The binder covers a short helix and the neighboring strands of a DUF2283 domain-containing protein from an Actinomycetes bacterium. The helix presents a leucine beside a glutamate, while the strands mix acidic side chains with aliphatic and aromatic ones. The binder is an antibody Fv, numbered sequentially along each chain. Its residues are marked heavy or light, and unmarked residues belong to the target.

Target sequence: MSTFTLEPELGVAYFKFSESKIDRTVELNPDLNIDLDADGKPVGIEFLRSSPTVPFDRLRDEFAFKLSELDLIRRVLPTI

Starting Fv: VH: EVQLVESGGGLVKPGGSLKLSCAASGFSIYRHVMSWVRQTPEKRLEWVAMIAASESNTYYPDSVKGRFTISRDNAKNTLYLQMSSLRSEDTAMYYCARLRFRTSLEYWGQGTLVTVSA VL: DIQMTQSPASQSASLGESVTITCLASQTINDKSAWYQQKPGKSPQLLIYAEDQLKDGVPSRFSGSGSGTKFSFKISSLQAEDFVSYYCQQRYSLHLTFGGGTKLEIK

A model of the two together, with the target as the first chain:
């Protein structure tokens, strides 16, 4: 199930979208890593610092994030 | 490509000071969690310093708190470890490493040797 | 701090065999474990994170398992380059701690 974990002392966070095994990690930009399964679907997103730059259009178009997943990211983003 | 290169190790007498450097390339250290980990002659790995990504808060284990200071220079993309009041038990290979939340210490440098001996 | 008790401290084995190394955490660390390989003269290198996830590029003969307090690291079909040292580590706490290490030696 989806979970969000924040480490405020370190300024990092992780949003997990599935329990699938991570096949590879894409370093999308300096603020974000995307964990993908073997089918290229998102497993999770790692925020590497506070106030990250999140390219929502790229997440949707290049990595097939669902609109519900993008909405969840938008809702937690102010807490990062 | 992420690369970390430590320097500044050497021989120092007990009670002395030494400043280690870690030059980073392939990413900006300003906005990332960075750490120092040492390996003793007995091959034990020990975490010794961490600097947070956002507010640059610093954290230390009790064994070095008050004696070691982690810092960074964003313009030089370089991490530092200032060590003072050195003891023989601080003798170790010192590594800098980047911590990722999911994978922990994914990137390590090659290390720099610190020897504290009379 | 969370203590990581790693066993065995050393292990002999032959090429093609399998070995299992274990770490016991002094409290639950959920899935916040990692395993490192260290070749002589080199820094530790991450092999396994989050209990059972292989880092990109790590051969499939390496595997991890366990949960909570007990974690296992297995190497199947040992190759000559695998006879080096291995460390477990917990990342549940900000105060990172490592197991004592296991040196794998060829028979």
């Amino acid at each position: 199930m989806s979970t969000f974990t924040l480490e405020p002392e370190l300024g990092v966070a992780y949003f997990k979208f599935s329990e699938s095994k991570i096949d590879r990690t894409v370093e999308l930009n300096p603020d974000l890593n995307i964990d993908l399964d073997a089918d290229g679907k998102p497993v999770g997103i790692e925020f590497l610092r506070s106030s990250p730059t999140v390219p929502f259009d790229r997440l949707r178009d290049e990595f097939a994030f669902k609109l519900s997943e993008l909405d969840l990211i938008r809702r937690v983003l102010p807490t990062i | 490509e992420v690369q970390l290169v430590e320097s500044g190790g050497g021989l120092v007498k007990p009670g002395g000071s030494l400043k280690l450097s870690c030059a980073a390339s392939g990413f900006s250290i300003y906005r990332h969690v960075m750490s120092w980990v040492r390996q003793t002659p007995e091959k034990r790995l020990e975490w010794v310093a961490m600097i947070a990504a956002s507010e640059s808060n610093t954290y230390y284990p009790d064994s070095v708190k008050g004696r070691f200071t982690i810092s960074r220079d964003n313009a030089k993309n370089t991490l530092y470890l200032q060590m003072s009041s050195l003891r023989s038990e601080d003798t170790a290979m010192y590594y800098c490493a980047r911590l990722r939340f999911r994978t922990s210490l994914e990137y390590w440098g090659q290390g720099t040797l610190v020897t504290v001996s009379a | 701090d969370i203590q990581m008790t790693q066993s065995p401290a050393s292990q002999s084995a032959s090429l093609g065999e399998s070995v299992t190394i274990t770490c016991l955490a002094s409290q639950t660390i959920n899935d916040k474990s990692a395993w490192y390989q260290q070749k002589p003269g080199k820094s530790p290198q991450l092999l396994i994170y989050a209990e059972d996830q292989l880092k990109d590029g790590v051969p499939s003969r390496f595997s991890g398992s366990g949960s909570g307090t007990k974690f296992s690291f297995k190497i199947s079909s040992l190759q000559a380059e695998d006879f080096v040292s291995y460390y477990c580590q917990q990342r549940y706490s900000l105060h990172l701690t490592f197991g004592g290490g296991t040196k794998l030696e060829i028979k």

All structures and effects on binding described here are computed rather than measured. At the start, heavy V33, M50, A52 and Y59 and light L94 surround the target's L10. Heavy A53 and heavy Y59 hydrogen-bond to the backbones of L10 and E9, respectively, and CDR-H3 lies against the strands. Each variant is compared with the reference, the best design up to that point.

The first swap, heavy S54→N, replaces a CDR-H2 serine that has no persistent contact with the target. Predicted binding is essentially unchanged, and the starting design remains the reference. The asparagine only grazes L10 and G11, apparently finding no partner for its amide.

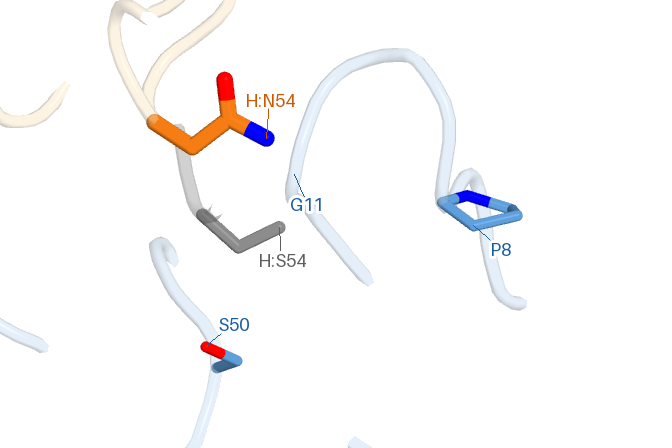
Heavy S54→N near P8, G11 and S50, with the old side chain in gray, the new one in orange and target residues in blue. Throughout, dashed lines are the polar contacts of just the one model drawn; the text goes by what most predictions agree on, which may be fewer bonds.

Heavy R100→P removes a CDR-H3 arginine that rests against E46 and forms a salt bridge with it. The variant ranks about level with the reference and is not kept. Proline makes no lasting contact, but heavy R31 gains hydrogen bonds to N33 and the L32 backbone, which may offset the lost ion pair.

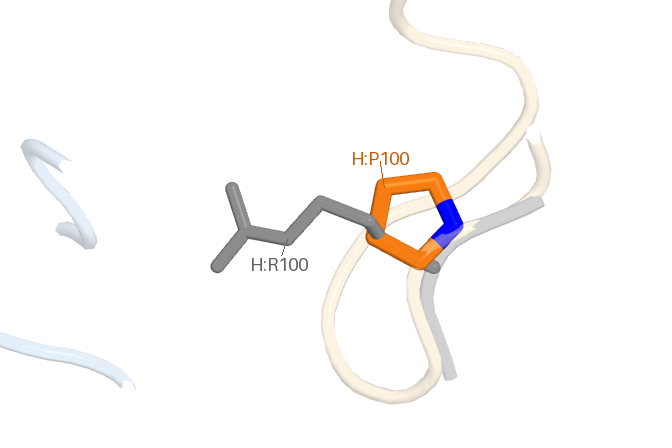
Heavy R100→P, with the old binder laid onto the new pose and no target residue close enough to draw.

The next variant combines heavy F101→L with light Q53→K. The phenylalanine touches T5, E7 and Y14 and hydrogen-bonds through its backbone to E46, whereas the CDR-L2 glutamine has no steady partner. The pair is predicted to stabilize the complex, and both swaps enter the reference. The leucine lies along E7, V12, A13 and Y14, and the lysine forms a salt bridge with E19. A closer fit to the strand and an added charge pair are both plausible causes, but their contributions cannot be separated.

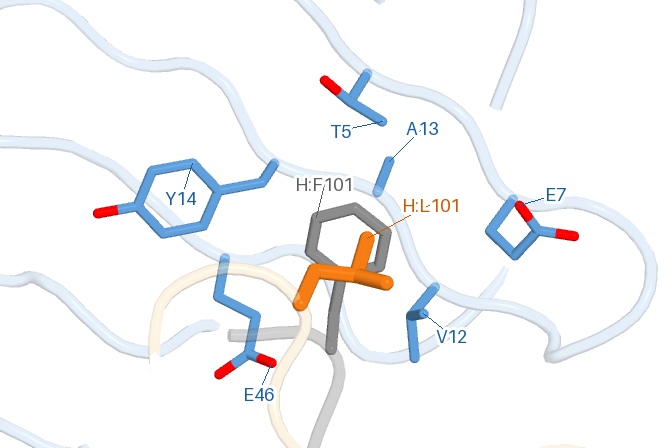
Heavy F101→L among T5, E7, V12, A13, Y14 and E46.

Heavy R100→F puts an aromatic ring in place of the arginine, which now pairs with both D35 and E46. Predicted binding is far weaker, so the arginine stays. The variant cannot be placed on the target with confidence. Since proline is tolerated here in the starting design, lost charge alone is an unlikely explanation, and a bulky, rigid ring may fit poorly beside the two carboxylates.

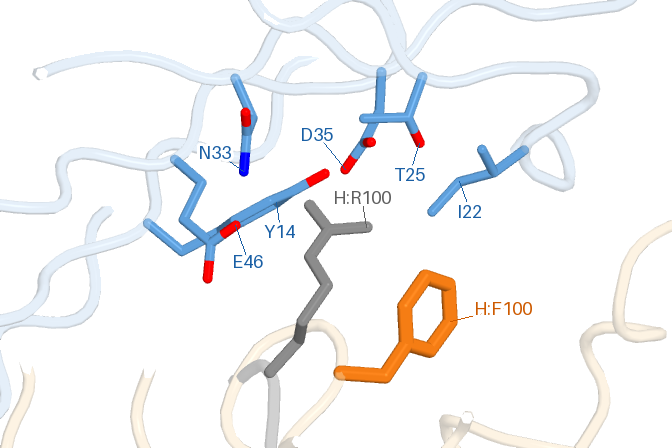
Heavy R100→F, laid onto the earlier design's pose, with Y14, I22, T25, N33, D35 and E46.

Heavy R102→Y and light K53→N exchange two positive residues for neutral ones. The arginine contacts Y14 and the similarly charged K16, and the lysine pairs with E19. This variant ranks worse and is set aside. The tyrosine lies against Y14, K16 and I22, but the asparagine scarcely reaches E19. Losing that salt bridge may outweigh any relief of repulsion near K16, although neither swap is tested alone.

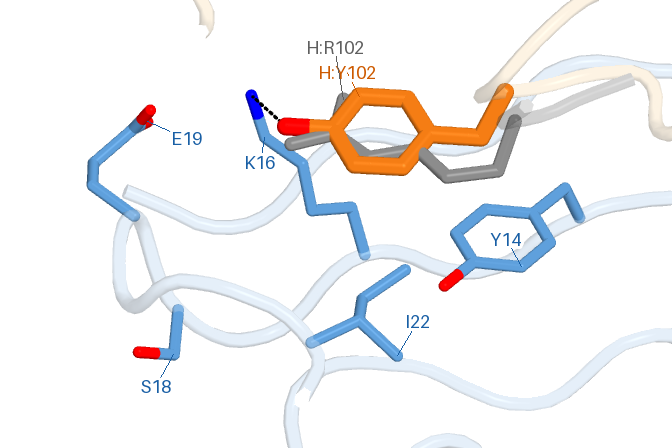
Heavy R102→Y beside Y14, K16, S18, E19 and I22.

In CDR-H2, heavy E55→L replaces a glutamate that makes no consistent target contact. The swap is computed to be favorable and is carried forward. The leucine only brushes P8, L10 and G11, so new packing explains little. The benefit may instead come from removing a negative charge near a region that already carries E7 and E9.

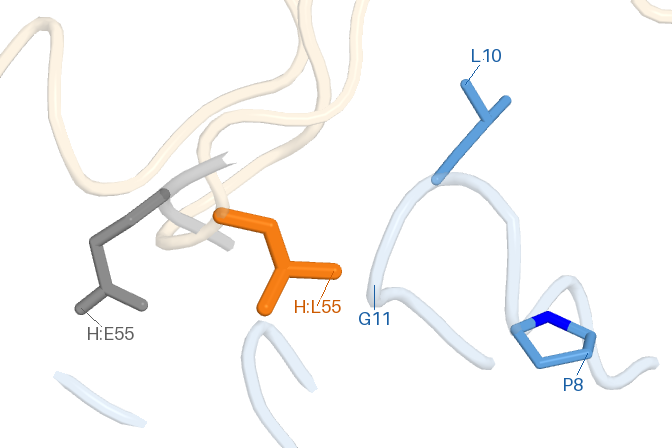
Heavy E55→L near P8, L10 and G11.

Heavy Y59→N and light L94→P both alter residues facing the target helix. The tyrosine covers E9 and L10 and bonds to the E9 backbone, while the leucine leans on E9. Together the swaps are predicted to destabilize the complex severely, and neither is retained. The asparagine hydrogen-bonds to E9 and the proline touches E7, E9 and L10, but the aromatic packing is gone, as is the backbone bond between heavy A53 and L10. The enclosure of L10 is probably disturbed, by either swap or by both.

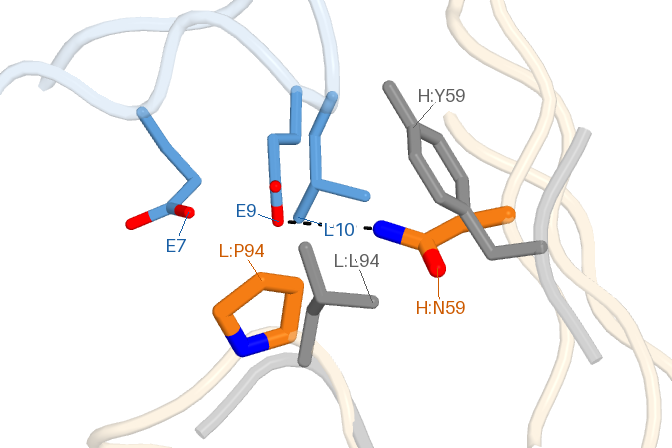
Light L94→P and heavy Y59→N with E7, E9 and L10.

Light L54→I shifts the branch point of a CDR-L2 side chain in marginal contact with K21. The ranking hardly moves, and the reference stands. Isoleucine meets K21 just as faintly, which suggests that this peripheral position does not distinguish the two isomers.

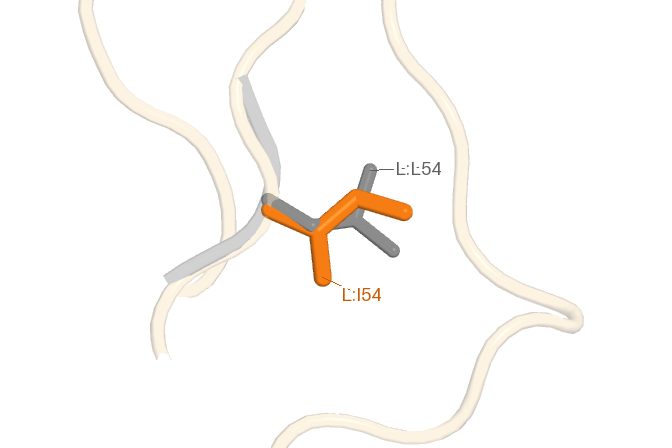
Light L54→I, with no target residue near enough to be shown.

Heavy R100→Y exchanges the arginine bridging D35 and E46 for a ring bearing a hydroxyl. This is computed to be highly unfavorable, and the reference is unchanged. No reliable bound arrangement emerges. The parallel with phenylalanine suggests that a hydrogen-bonding tip cannot make up for aromatic bulk at this site.

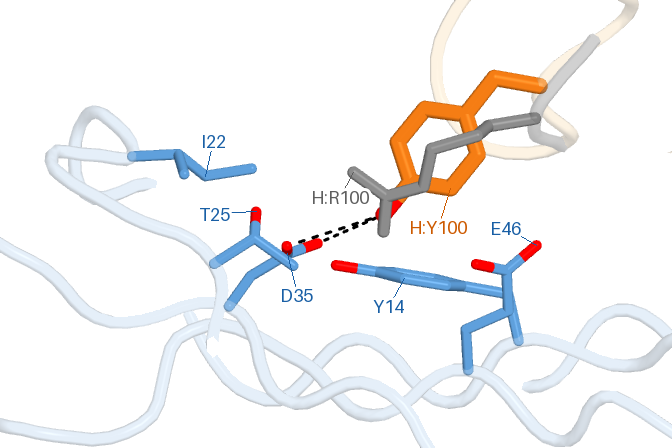
Heavy R100→Y with Y14, I22, T25, D35 and E46.

One position earlier in CDR-H3, heavy L99→E replaces a leucine that only skims L10. The variant ranks far worse and is discarded. Its position on the target is too uncertain for contacts to be assigned. A carboxylate may be costly to bury near L10 on an acidic surface, or the leucine may support the shape of its own loop.

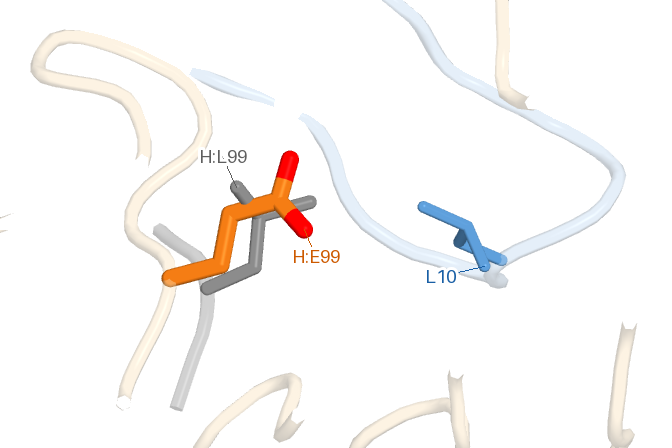
Heavy L99→E and the target's L10.

Heavy N57→T changes a CDR-H2 asparagine that lightly touches E9. Predicted binding stays about the same, and the swap is not adopted. Threonine has no steady contact, while light L94 picks up packing against L10. The asparagine's touch on E9 therefore seems to contribute little.

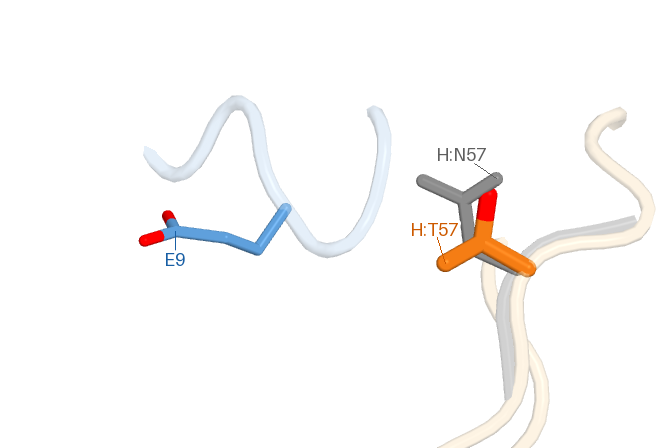
Heavy N57→T and the target's E9.

In CDR-H1, heavy R31→V removes an arginine that rests on P30, close to the positive charge of R49. The computed effect is roughly neutral, leaving the reference as it is. Valine contacts L48 instead. Any relief from repulsion may be balanced by the loss of contact with P30.

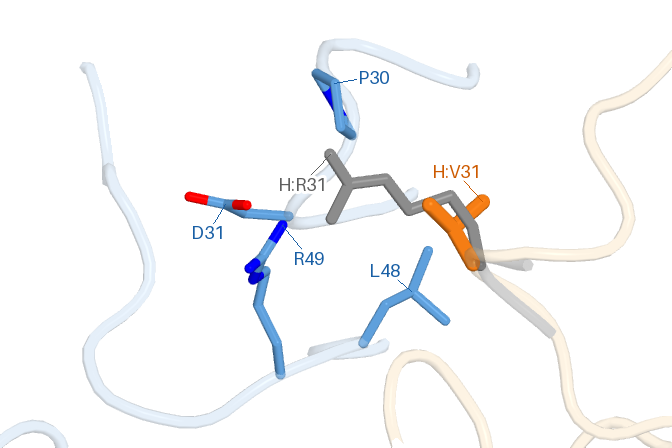
Heavy R31→V near P30, D31, L48 and R49.

Heavy R31→S replaces the same arginine, between P30 and R49, with a small polar residue. Predicted binding is stronger, and this variant becomes the reference. The serine hydrogen-bonds to the P30 backbone, and further bonds appear from heavy H32 to N33 and from heavy S54 to the L48 backbone. Valine also removes the charge, so the gain more likely reflects serine's hydroxyl and small size, which may let both loops settle against the target.

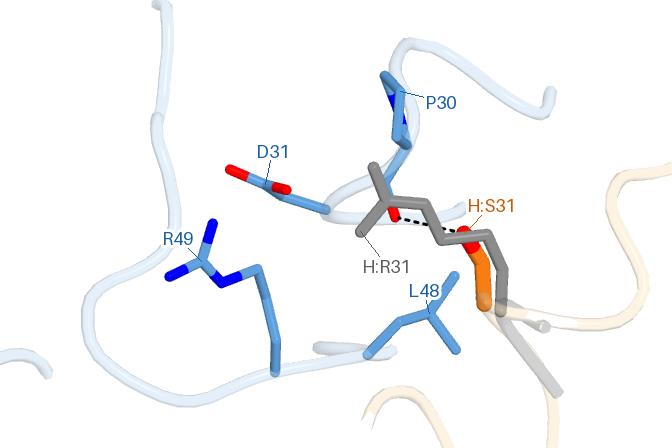
Heavy R31→S near P30, D31, L48 and R49.

Heavy S31→L then trades the serine bonded to P30 for a larger, nonpolar side chain. The swap is predicted to destabilize the complex, so serine is retained. Leucine touches P30 without the hydrogen bond. The bond from heavy H32 to N33 also disappears, along with a salt bridge between heavy R98 and E27. Hydrophobic contact here seems a poor substitute for this polar network.

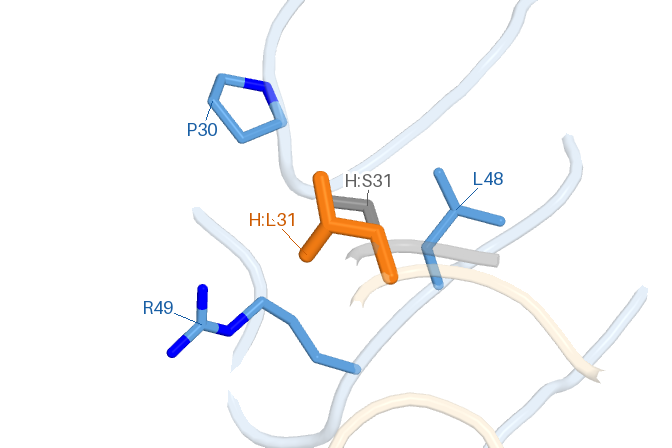
Heavy S31→L beside P30, L48 and R49.

Heavy N57→Y introduces a large ring where the asparagine just reaches E9. Predicted binding is much weaker, and the variant is dropped. Tyrosine still only grazes E9. Elsewhere, heavy S54 loses its bond to L48, although heavy Y30 gains one to R49 and heavy R102 pairs with E19. These contacts do not readily explain so large a penalty, but the tolerance of threonine suggests that the ring's bulk may displace CDR-H2.

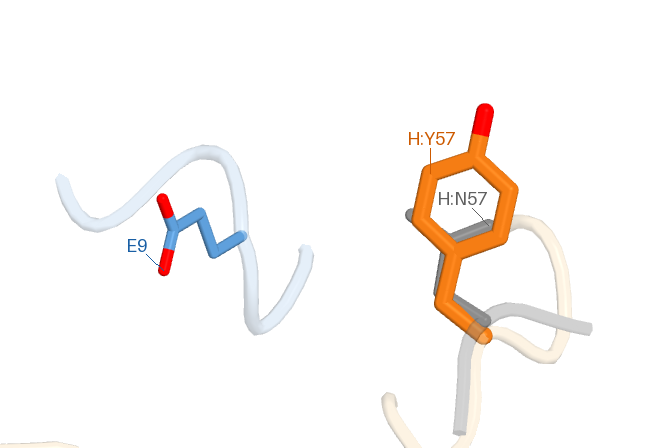
Heavy N57→Y and the target's E9.

The best design overall carries heavy R31→S, heavy E55→L, heavy F101→L and light Q53→K. It ranks far better than the starting Fv, although its interface is predicted with only moderate confidence.

Final Fv: VH: EVQLVESGGGLVKPGGSLKLSCAASGFSIYSHVMSWVRQTPEKRLEWVAMIAASLSNTYYPDSVKGRFTISRDNAKNTLYLQMSSLRSEDTAMYYCARLRLRTSLEYWGQGTLVTVSA VL: DIQMTQSPASQSASLGESVTITCLASQTINDKSAWYQQKPGKSPQLLIYAEDKLKDGVPSRFSGSGSGTKFSFKISSLQAEDFVSYYCQQRYSLHLTFGGGTKLEIK

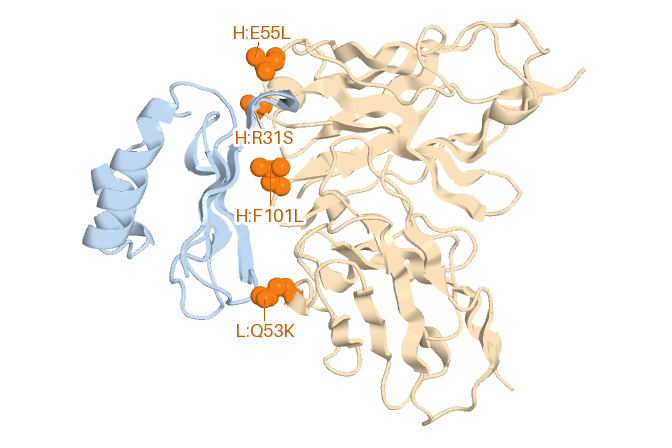
The whole final complex, with the target in pale blue, the binder in pale orange and the side chains that differ from the start as orange spheres.

Against this target, the predictions favor a largely hydrophobic enclosure for L10, built from heavy V33, M50, A52 and Y59 and secured by hydrogen bonds to the helix backbone. Nearby, they prefer leucine to glutamate at heavy 55 and heavy 99, even though both positions make little direct contact. At heavy 31 they favor a small hydrogen-bond donor that can reach the P30 backbone, over arginine or an aliphatic residue. Leucine at heavy 101, lying along the strand, and lysine at light 53, facing E19, are favored as a pair.

Arginine at heavy 100 complements D35 and E46, although the proline result suggests that its charge is not indispensable. The changes most clearly to avoid, by these predictions, are aromatic rings at heavy 100, tyrosine at heavy 57, glutamate at heavy 99, and the combination of asparagine at heavy 59 with proline at light 94.